# A nanobody against the strand edge and loops of a lactamase

The surface covered by this nanobody (VHH) combined the edge of a β-strand, a small hydrophobic patch and neighbouring loops bearing charged side chains. It belonged to a lactamase from the Patescibacteria group, and the sequence used may be only one domain of that protein.

Target sequence: MVITYAGGYCFKVSSGDTMLAINPPSQTSEMKVSKFGADVVFISANHKDWDGEETASHGGKEPFVLRGPGAYEIGDVAVEGYPTEGAVGGEIENFKNTIYSVQFDGMHIVLLGALSNAKLPQSARANLDDVDIIFVPIGADTLDAKGSHDLVTTLEPRLVIPYQVGKGDDIKEFLKTAGSTAVKPVEKLTLRAKDLQGNEGEIALLK

Starting binder: QVQLQESGGGLVQAGGSLRLSCAASGNTDDINILGWYRQAPGKEREFVAAINKTGLAAYADSVKGRFTISRDNAKNTVYLQMNSLKPEDTAVYYCASNKGRYWGQGTQVTVSS

Here is the predicted structure of the unmutated complex.
């Protein structure tokens, strides 16, 4: 599995011939991400900074796009999406964010989108056991350093990938709260499921 | 314009099988994803399965392992093989493309107990 940061709130996750895109920005967003081709796109919120599937449709690819709750299997990707409270466009609204539980490349990946409340719905909690990798929003009206730490403590993921929401340096406070101030950003992560064995809340920063 | 024509619907007993077909015609050059949606009386339309030109298939969990989607690109036709049918599979099945830009007229599938 290879994980890269593409800009904005967008991450690329690939294994073999399968490319996943997480929350690519639309063309109308001020967040600029170079176009790429994906097989599956995860959209957590209906907002120009989160919902630009066209950014991931380059090179003649038309991805399968997940735009909310539901349970699906797309090739070797199994997904369940749950509606949550989210901070989108500067407002906190219930059911305006989708978190995704993803089974891919032998790993359990959790995508939190613009989550604004560390207390997850019970239905989502029932399917969030044995988490390998979690992508966590930090900043603005999403989670703060305390809220994200509480969620990570509850879910016990092996690897945590925080991303900054809004302007500021809320990741710095998150790292301080976690005792991980020496973590250095990397351009990509190359992982196998066995590489995460024994990890407990390890933090990776992507640039 | 694109025309989508479904066929293969009907009445079947629970545990039985049906095969739906959807033939696409017209300006099909931009049609990459074709799939199936269904609507039971009094319910919202729901996704069933879809397939792209390279054969990558997506399924709703409710039909995974029972339904198989396939595609013949030379004929611009997709097929839905429906096995182990249950009464809750009773619905009008619609062929659709590209986020529902084009829709067929629908074919009735009725599964009796």
């Amino acid at each position: 599995m290879v994980i890269t940061y593409a800009g904005g709130y967008c991450f690329k996750v690939s294994s073999g011939d399968t490319m996943l895109a997480i929350n690519p920005p639309s063309q109308t967003s001020e967040m600029k991400v170079s176009k790429f081709g994906a097989d599956v796109v995860f959209i957590s919120a209906n907002h120009k900074d989160w919902d630009g599937e066209e950014t991931a449709s380059h090179g003649g690819k038309e991805p399968f796009v997940l735009r909310g709750p539901g349970a699906y299997e797309i090739g070797d990707v199994a997904v369940e999406g749950y509606p949550t409270e989210g901070a989108v466009g500067g407002e906190i609204e219930n059911f305006k964010n989708t978190i995704y539980s993803v089974q891919f490349d032998g790993m359990h990946i959790v995508l939190l989108g613009a989550l604004s409340n560390a207390k997850l719905p019970q239905s989502a909690r029932a399917n969030l056991d044995d988490v390998d990798i979690i992508f966590v929003p930090i900043g603005a009206d999403t989670l703060d350093a305390k809220g994200s730490h509480d969620l990570v403590t509850t879910l016990e993921p092996r690897l945590v990938i925080p991303y900054q929401v809004g302007k500021g340096d809320d990741i710095k406070e998150f790292l301080k709260t976690a005792g991980s101030t020496a973590v250095k950003p990397v351009e990509k992560l190359t992982l196998r499921a066995k590489d995460l064995q024994g990890n407990e809340g390890e933090i990776a920063l992507l640039k | 314009q694109v025309q989508l024509q479904e066929s293969g619907g009907g009445l079947v007993q629970a545990g039985g099988s049906l095969r739906l077909s959807c033939a696409a015609s017209g300006n099909t050059d931009d049609i990459n994803i074709l799939g199936w949606y269904r609507q039971a009386p009094g319910k919202e339309r729901e996704f069933v399965a879809a397939i792209n030109k390279t054969g990558l298939a997506a399924y709703a969990d409710s039909v995974k392992g029972r339904f198989t989607i396939s595609r013949d690109n030379a004929k611009n036709t997709v097929y839905l093989q429906m096995n182990s049918l249950k009464p809750e599979d009773t619905a009008v099945y619609y062929c659709a493309s590209n986020k529902g830009r084009y829709w067929g007229q629908g074919t009735q599938v009725t599964v009796s107990s």

All structures and binding effects described here were inferred by computation, not observed. Residues were numbered sequentially along each chain, without an antibody numbering scheme.

In the starting model, binder A57, Y59 and D61 formed backbone hydrogen bonds with target G75, E73 and A71, respectively. Binder CDR2 covered target F64 and I74, CDR1 lay against target E62 and F64, and CDR3 reached target E53. Each mutant was built on the baseline, meaning the best design up to that point, and compared with it.

## CDR2, CDR3 and the surface around target F64

The first mutant carried N52R, a replacement in CDR2 at an asparagine that only grazed target F64. What N52R did, in the prediction, was reduce binding sharply. No reliable bound arrangement emerged, so there were no new contacts to explain the loss. Arginine is long and positively charged, and the starting sequence apparently did not accommodate it here.

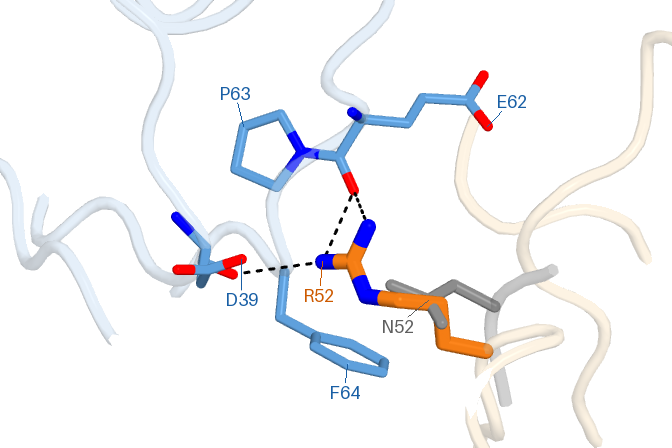
N52R, with the old side chain in gray, the new one in orange, and target D39, E62, P63 and F64 in blue. In every panel, a dashed line is a polar contact in that particular model; the description keeps to bonds found in a majority of the models.

L56F put an aromatic ring in place of a CDR2 leucine that rested on target D39, F64 and I74. With L56F, the binder was predicted to grip the target far worse. The model could not place it with confidence. Both side chains are hydrophobic, so the likely difficulty was shape: a broad, rigid ring may not fit where a branched leucine did.

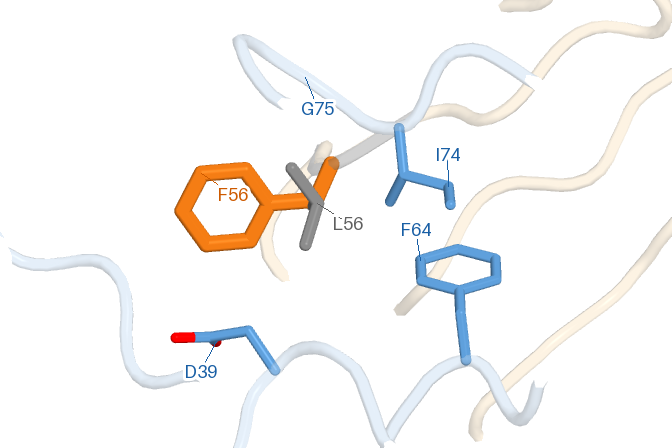
L56F laid onto the baseline pose, beside target D39, F64, I74 and G75.

K99I changed the CDR3 lysine that formed a salt bridge with E53, in a helix of the target. For the K99I variant, the computed strength of binding shrank greatly, and the binder's position became uncertain. Isoleucine has neither the charge nor the reach of lysine, which suggested that the salt bridge helped to anchor this loop.

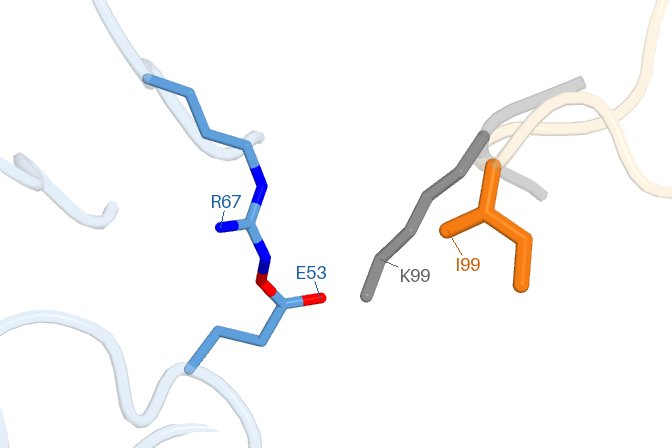
K99I superimposed on the baseline pose, with target E53 and R67.

L56P replaced the CDR2 leucine lying on target D39, F64 and I74 with proline. Its predicted effect was a large loss of binding, with no dependable complex. Proline offers less hydrophobic reach and restricts the backbone, so it may have both uncovered the patch and disturbed the backbone pairing of binder A57 next door. The starting design remained the baseline.

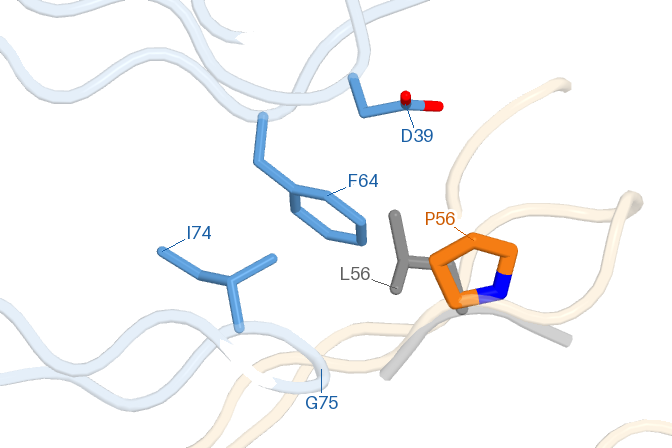
L56P laid onto the baseline pose, near target D39, F64, I74 and G75.

## CDR1 and CDR2 beside target E62 and F64

N32D gave a negative charge to a CDR1 position where asparagine leaned on target E62. With N32D, the modelled binder gripped the target better. The aspartate kept that contact and added a hydrogen bond to the backbone of target E62. Two like charges now lay close together, but a carboxylate is a good acceptor for a backbone NH, and this bond probably outweighed the repulsion. N32D was carried forward into the baseline.

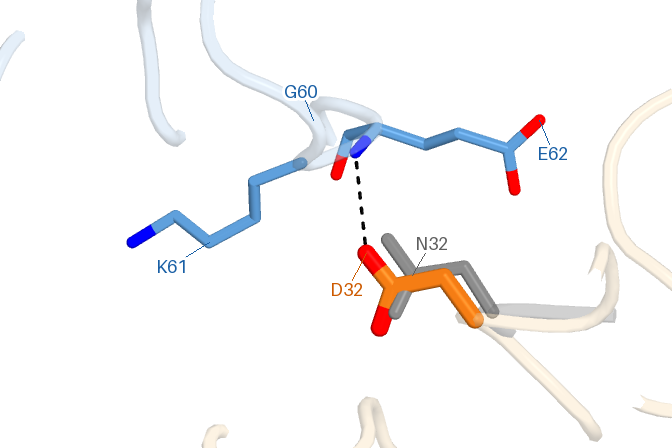
N32D beside target G60, K61 and E62.

I33N placed a polar amide at the next CDR1 position, where isoleucine touched target E62 and F64. For this variant, the expected strength of binding fell steeply, and no trustworthy pose was found. A nonpolar side chain probably suited this spot, since an amide is costly to withdraw from water unless it finds hydrogen-bond partners.

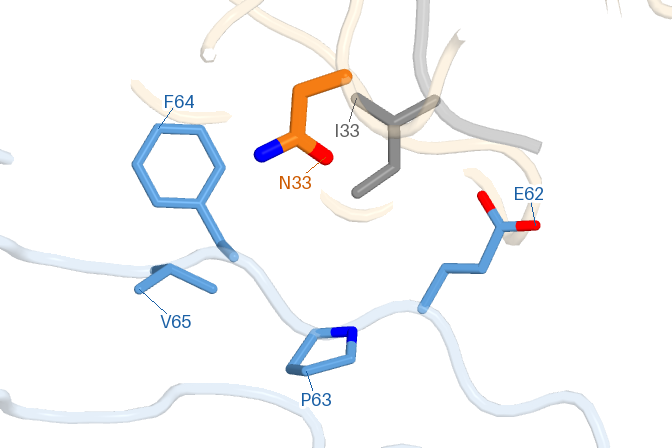
I33N with target E62, P63, F64 and V65.

I33L exchanged the same isoleucine, seated against target E62 and F64, for its isomer. What I33L did, basically, was leave predicted binding as it was. Leucine no longer touched target F64, but it still lay against target E62 and hydrogen-bonded to it through the binder backbone. The position seemed to tolerate a different shape when size and hydrophobicity were preserved. The baseline kept isoleucine.

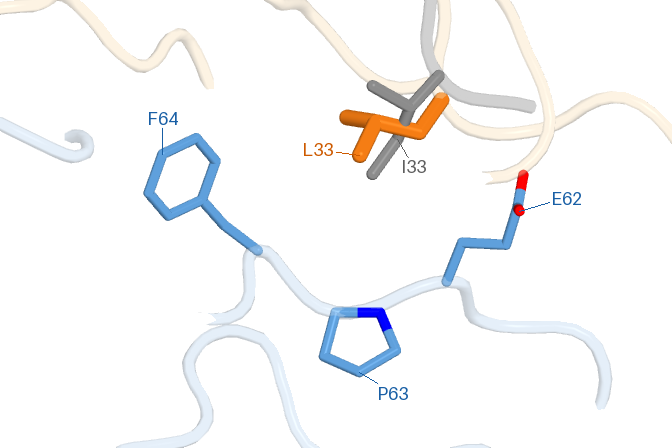
I33L next to target E62, P63 and F64.

N52E introduced an acid into CDR2, replacing an asparagine that sat against target F64 in this baseline. With N52E, the binder was expected to hold the target far more weakly. The model settled on no clear arrangement. Repulsion from the nearby target acids D39 and E62 was plausible, although charge alone could not explain why arginine had also fared badly in the starting design.

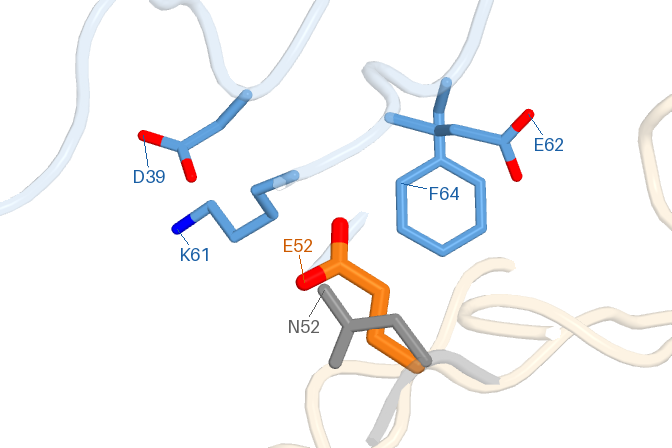
N52E overlaid on the baseline pose, among target D39, K61, E62 and F64.

L56P was then made in the baseline containing N32D, where the leucine contacted target F64 and I74. For this mutant, the computed strength of binding again shrank drastically, and the complex was again ill defined. The same result in two backgrounds supported the idea that the patch needed leucine's shape, an unstrained binder backbone, or both.

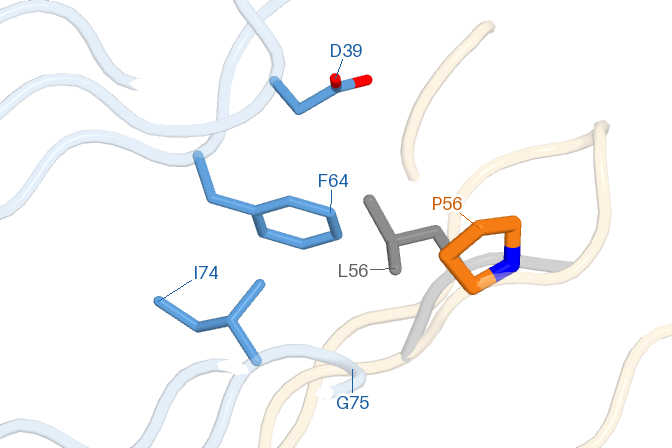
L56P placed on the baseline pose, with target D39, F64, I74 and G75.

D32E lengthened the CDR1 aspartate that touched target E62 and hydrogen-bonded to its backbone. What D32E did was reduce modelled binding. Glutamate still touched target E62 but lost the hydrogen bond. Because the charge was unchanged, the advantage of aspartate probably lay in geometry, with its shorter side chain holding the carboxylate at a suitable distance. Aspartate stayed.

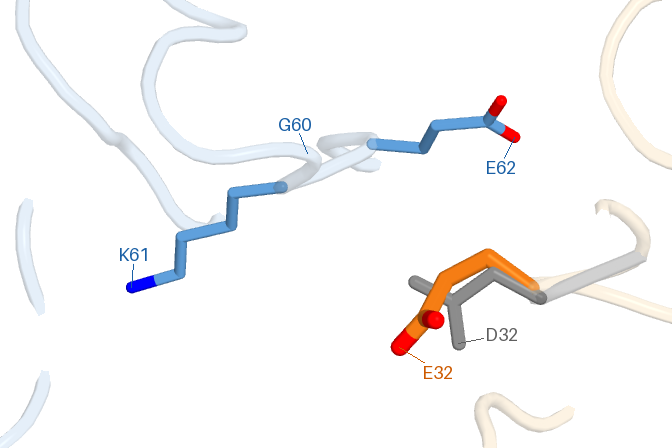
D32E alongside target G60, K61 and E62.

## The rim of the interface and the strand edge

T54D added a negative charge at a CDR2 threonine that had no lasting contact with the target. With T54D, the binder gripped the target better in the prediction. The aspartate made no stable contact either, so the contacts did not explain the gain. The replacement was retained, and the baseline became N32D/T54D.

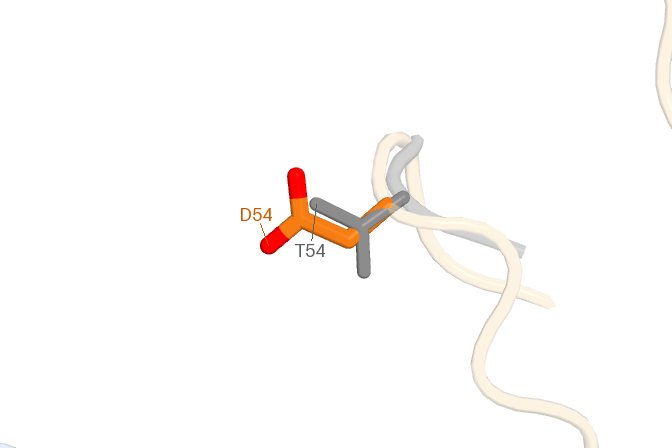
T54D, with no target residue close enough to be drawn.

R101K swapped one positive side chain for another at a CDR3 position that did not consistently touch the target. For the R101K variant, the predicted strength of binding persisted. Lysine was no more engaged than arginine, and a conservative change at such a position presumably had little to alter. It was not adopted.

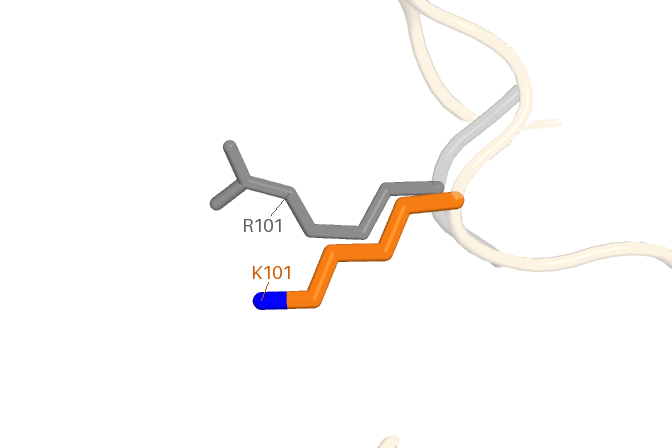
R101K, with no target residue near enough to show.

N98S shortened a CDR3 asparagine that only brushed target E62. In essence, it left computed binding where it had been. Serine did form a hydrogen bond to target E62, but such a bond may merely replace one with water and bring little net gain. The baseline kept asparagine.

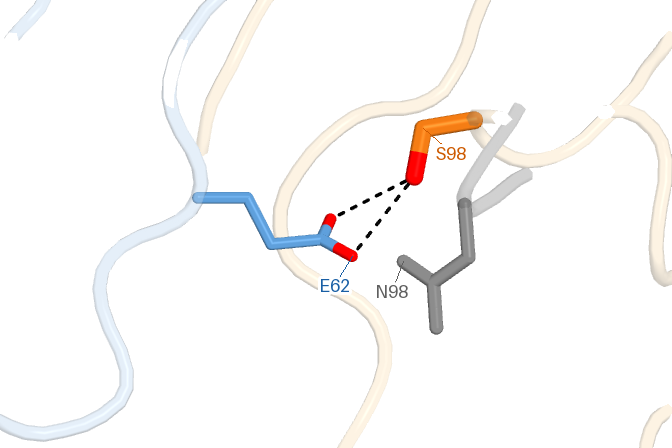
N98S beside target E62.

Y59F removed the hydroxyl from a CDR2 tyrosine whose backbone paired with that of target E73. With Y59F, the modelled grip on the target was about the same. Phenylalanine preserved the backbone hydrogen bond, which probably explained why the hydroxyl was dispensable. Tyrosine stayed in the baseline.

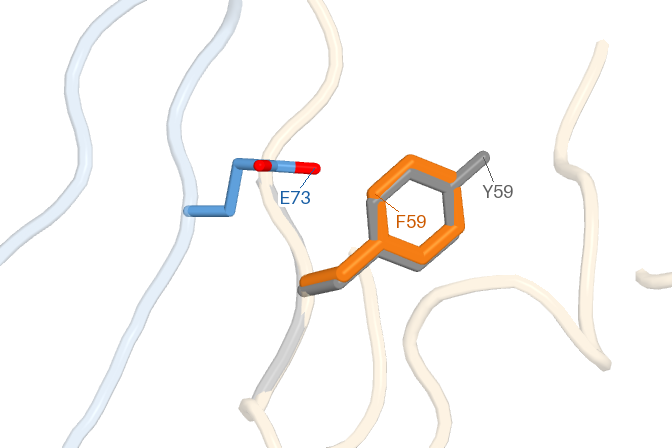
Y59F beside target E73.

## The CDRs along the target's loops and strand

N52R was next made in the N32D/T54D baseline, where the CDR2 asparagine made only glancing contact with target F64. For this variant, the predicted strength of binding grew. Arginine formed a salt bridge with target D39, hydrogen-bonded to the backbone of target E62, and lay along target K61 and F64. Its positive charge came close to that of target K61, but binder D54 now formed a salt bridge with that lysine, plausibly easing the repulsion.

The same replacement had been strongly disfavored in the starting design, so its value depended on its surroundings. The new salt bridge pointed to T54D as the enabling change, but no arginine mutant separated its role from that of N32D. The baseline became N32D/N52R/T54D.

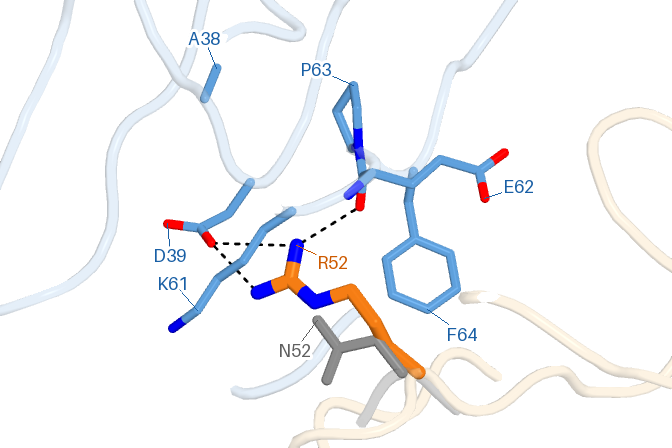
N52R among target A38, D39, K61, E62, P63 and F64.

I33P put proline in place of the CDR1 isoleucine that rested on target E62 and F64. What I33P did, by computation, was weaken binding. Proline kept the contact with target F64 but not with E62, and binder D32 lost its hydrogen bond to the target backbone. Binder K99 gained a salt bridge with target E62, and binder D32 and R52 were no longer close to like charges on the target, yet these changes did not compensate. Proline probably reshaped CDR1 at its neighbour's expense, and isoleucine was retained.

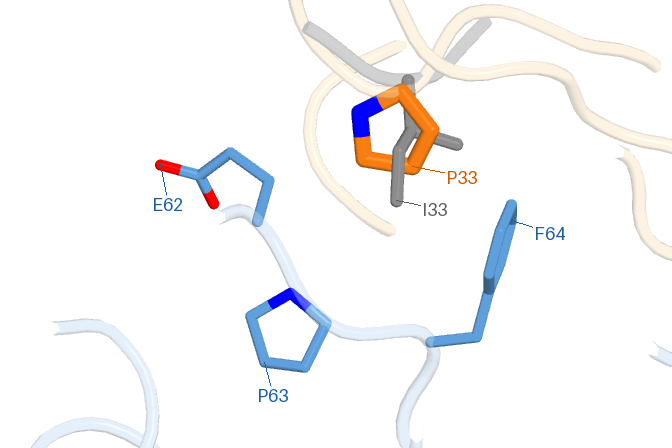
I33P with target E62, P63 and F64.

Y59F was repeated in this baseline, where the tyrosine still paired with target E73 through the backbone. With Y59F, the binder was predicted to hold the target about as well as before. The pairing again survived, consistent with a contact that relied on the main chain. The baseline was unchanged.

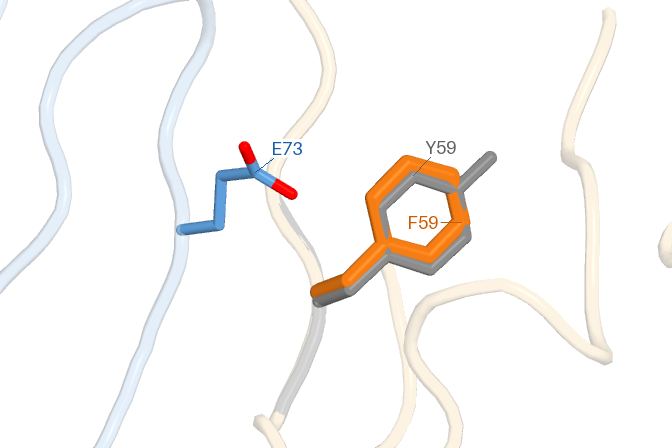
Y59F next to target E73.

N98S was also repeated, at the CDR3 asparagine that lightly touched target E62. For this mutant, the expected strength of binding held roughly steady. Serine again hydrogen-bonded to target E62, while binder K99 lost its salt bridge with target E53. The gain and loss may have cancelled, which also suggested that the heavy cost of K99I involved more than that bridge alone. N98S was not carried forward.

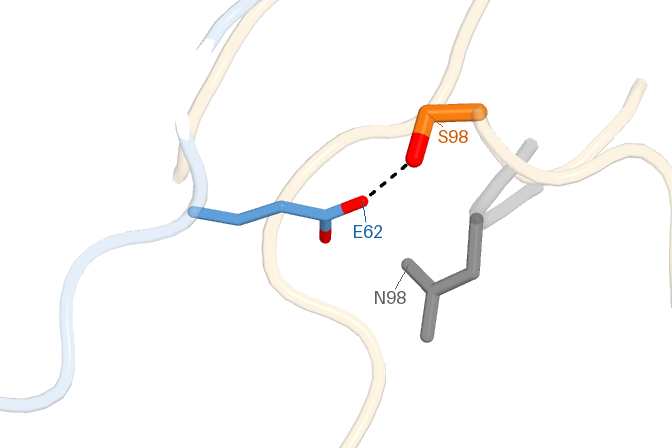
N98S next to target E62.

## The interface as a whole

The best design overall was N32D/N52R/T54D. It was predicted to bind far better than the starting nanobody, and its interface was modelled with confidence.

Final binder: QVQLQESGGGLVQAGGSLRLSCAASGNTDDIDILGWYRQAPGKEREFVAAIRKDGLAAYADSVKGRFTISRDNAKNTVYLQMNSLKPEDTAVYYCASNKGRYWGQGTQVTVSS

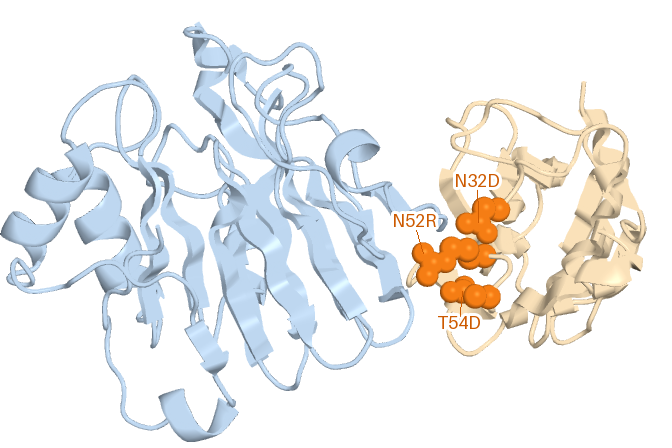
The whole final complex, with the target in pale blue, the binder in pale orange, and the side chains that differ from the start as orange spheres.

The predictions favored a binder that paired with the target's strand edge and covered the adjacent hydrophobic patch. Binder A57, Y59 and D61 supplied the backbone pairing, while L56 and A58 covered target F64 and I74. From the binder framework, F47 lay on target Y72 and K64 formed a salt bridge with target E73, although neither was varied. Leucine was preferred at binder position 56, and either isoleucine or leucine served at position 33.

Around this core, the predictions favored precisely placed charges on the binder: a short aspartate at 32 for the backbone of target E62, an aspartate at 54 near target K61, and a lysine at 99 facing target E53. Arginine at 52, reaching target D39, was favored in the design that already held both aspartates. Conservative replacements at binder positions 59, 98 and 101 made little difference.

The choices to avoid, according to the same predictions, were proline at binder position 33 or 56, asparagine at 33, phenylalanine at 56, glutamate at 32 or 52, isoleucine at 99, and arginine at 52 in a binder lacking the two added aspartates.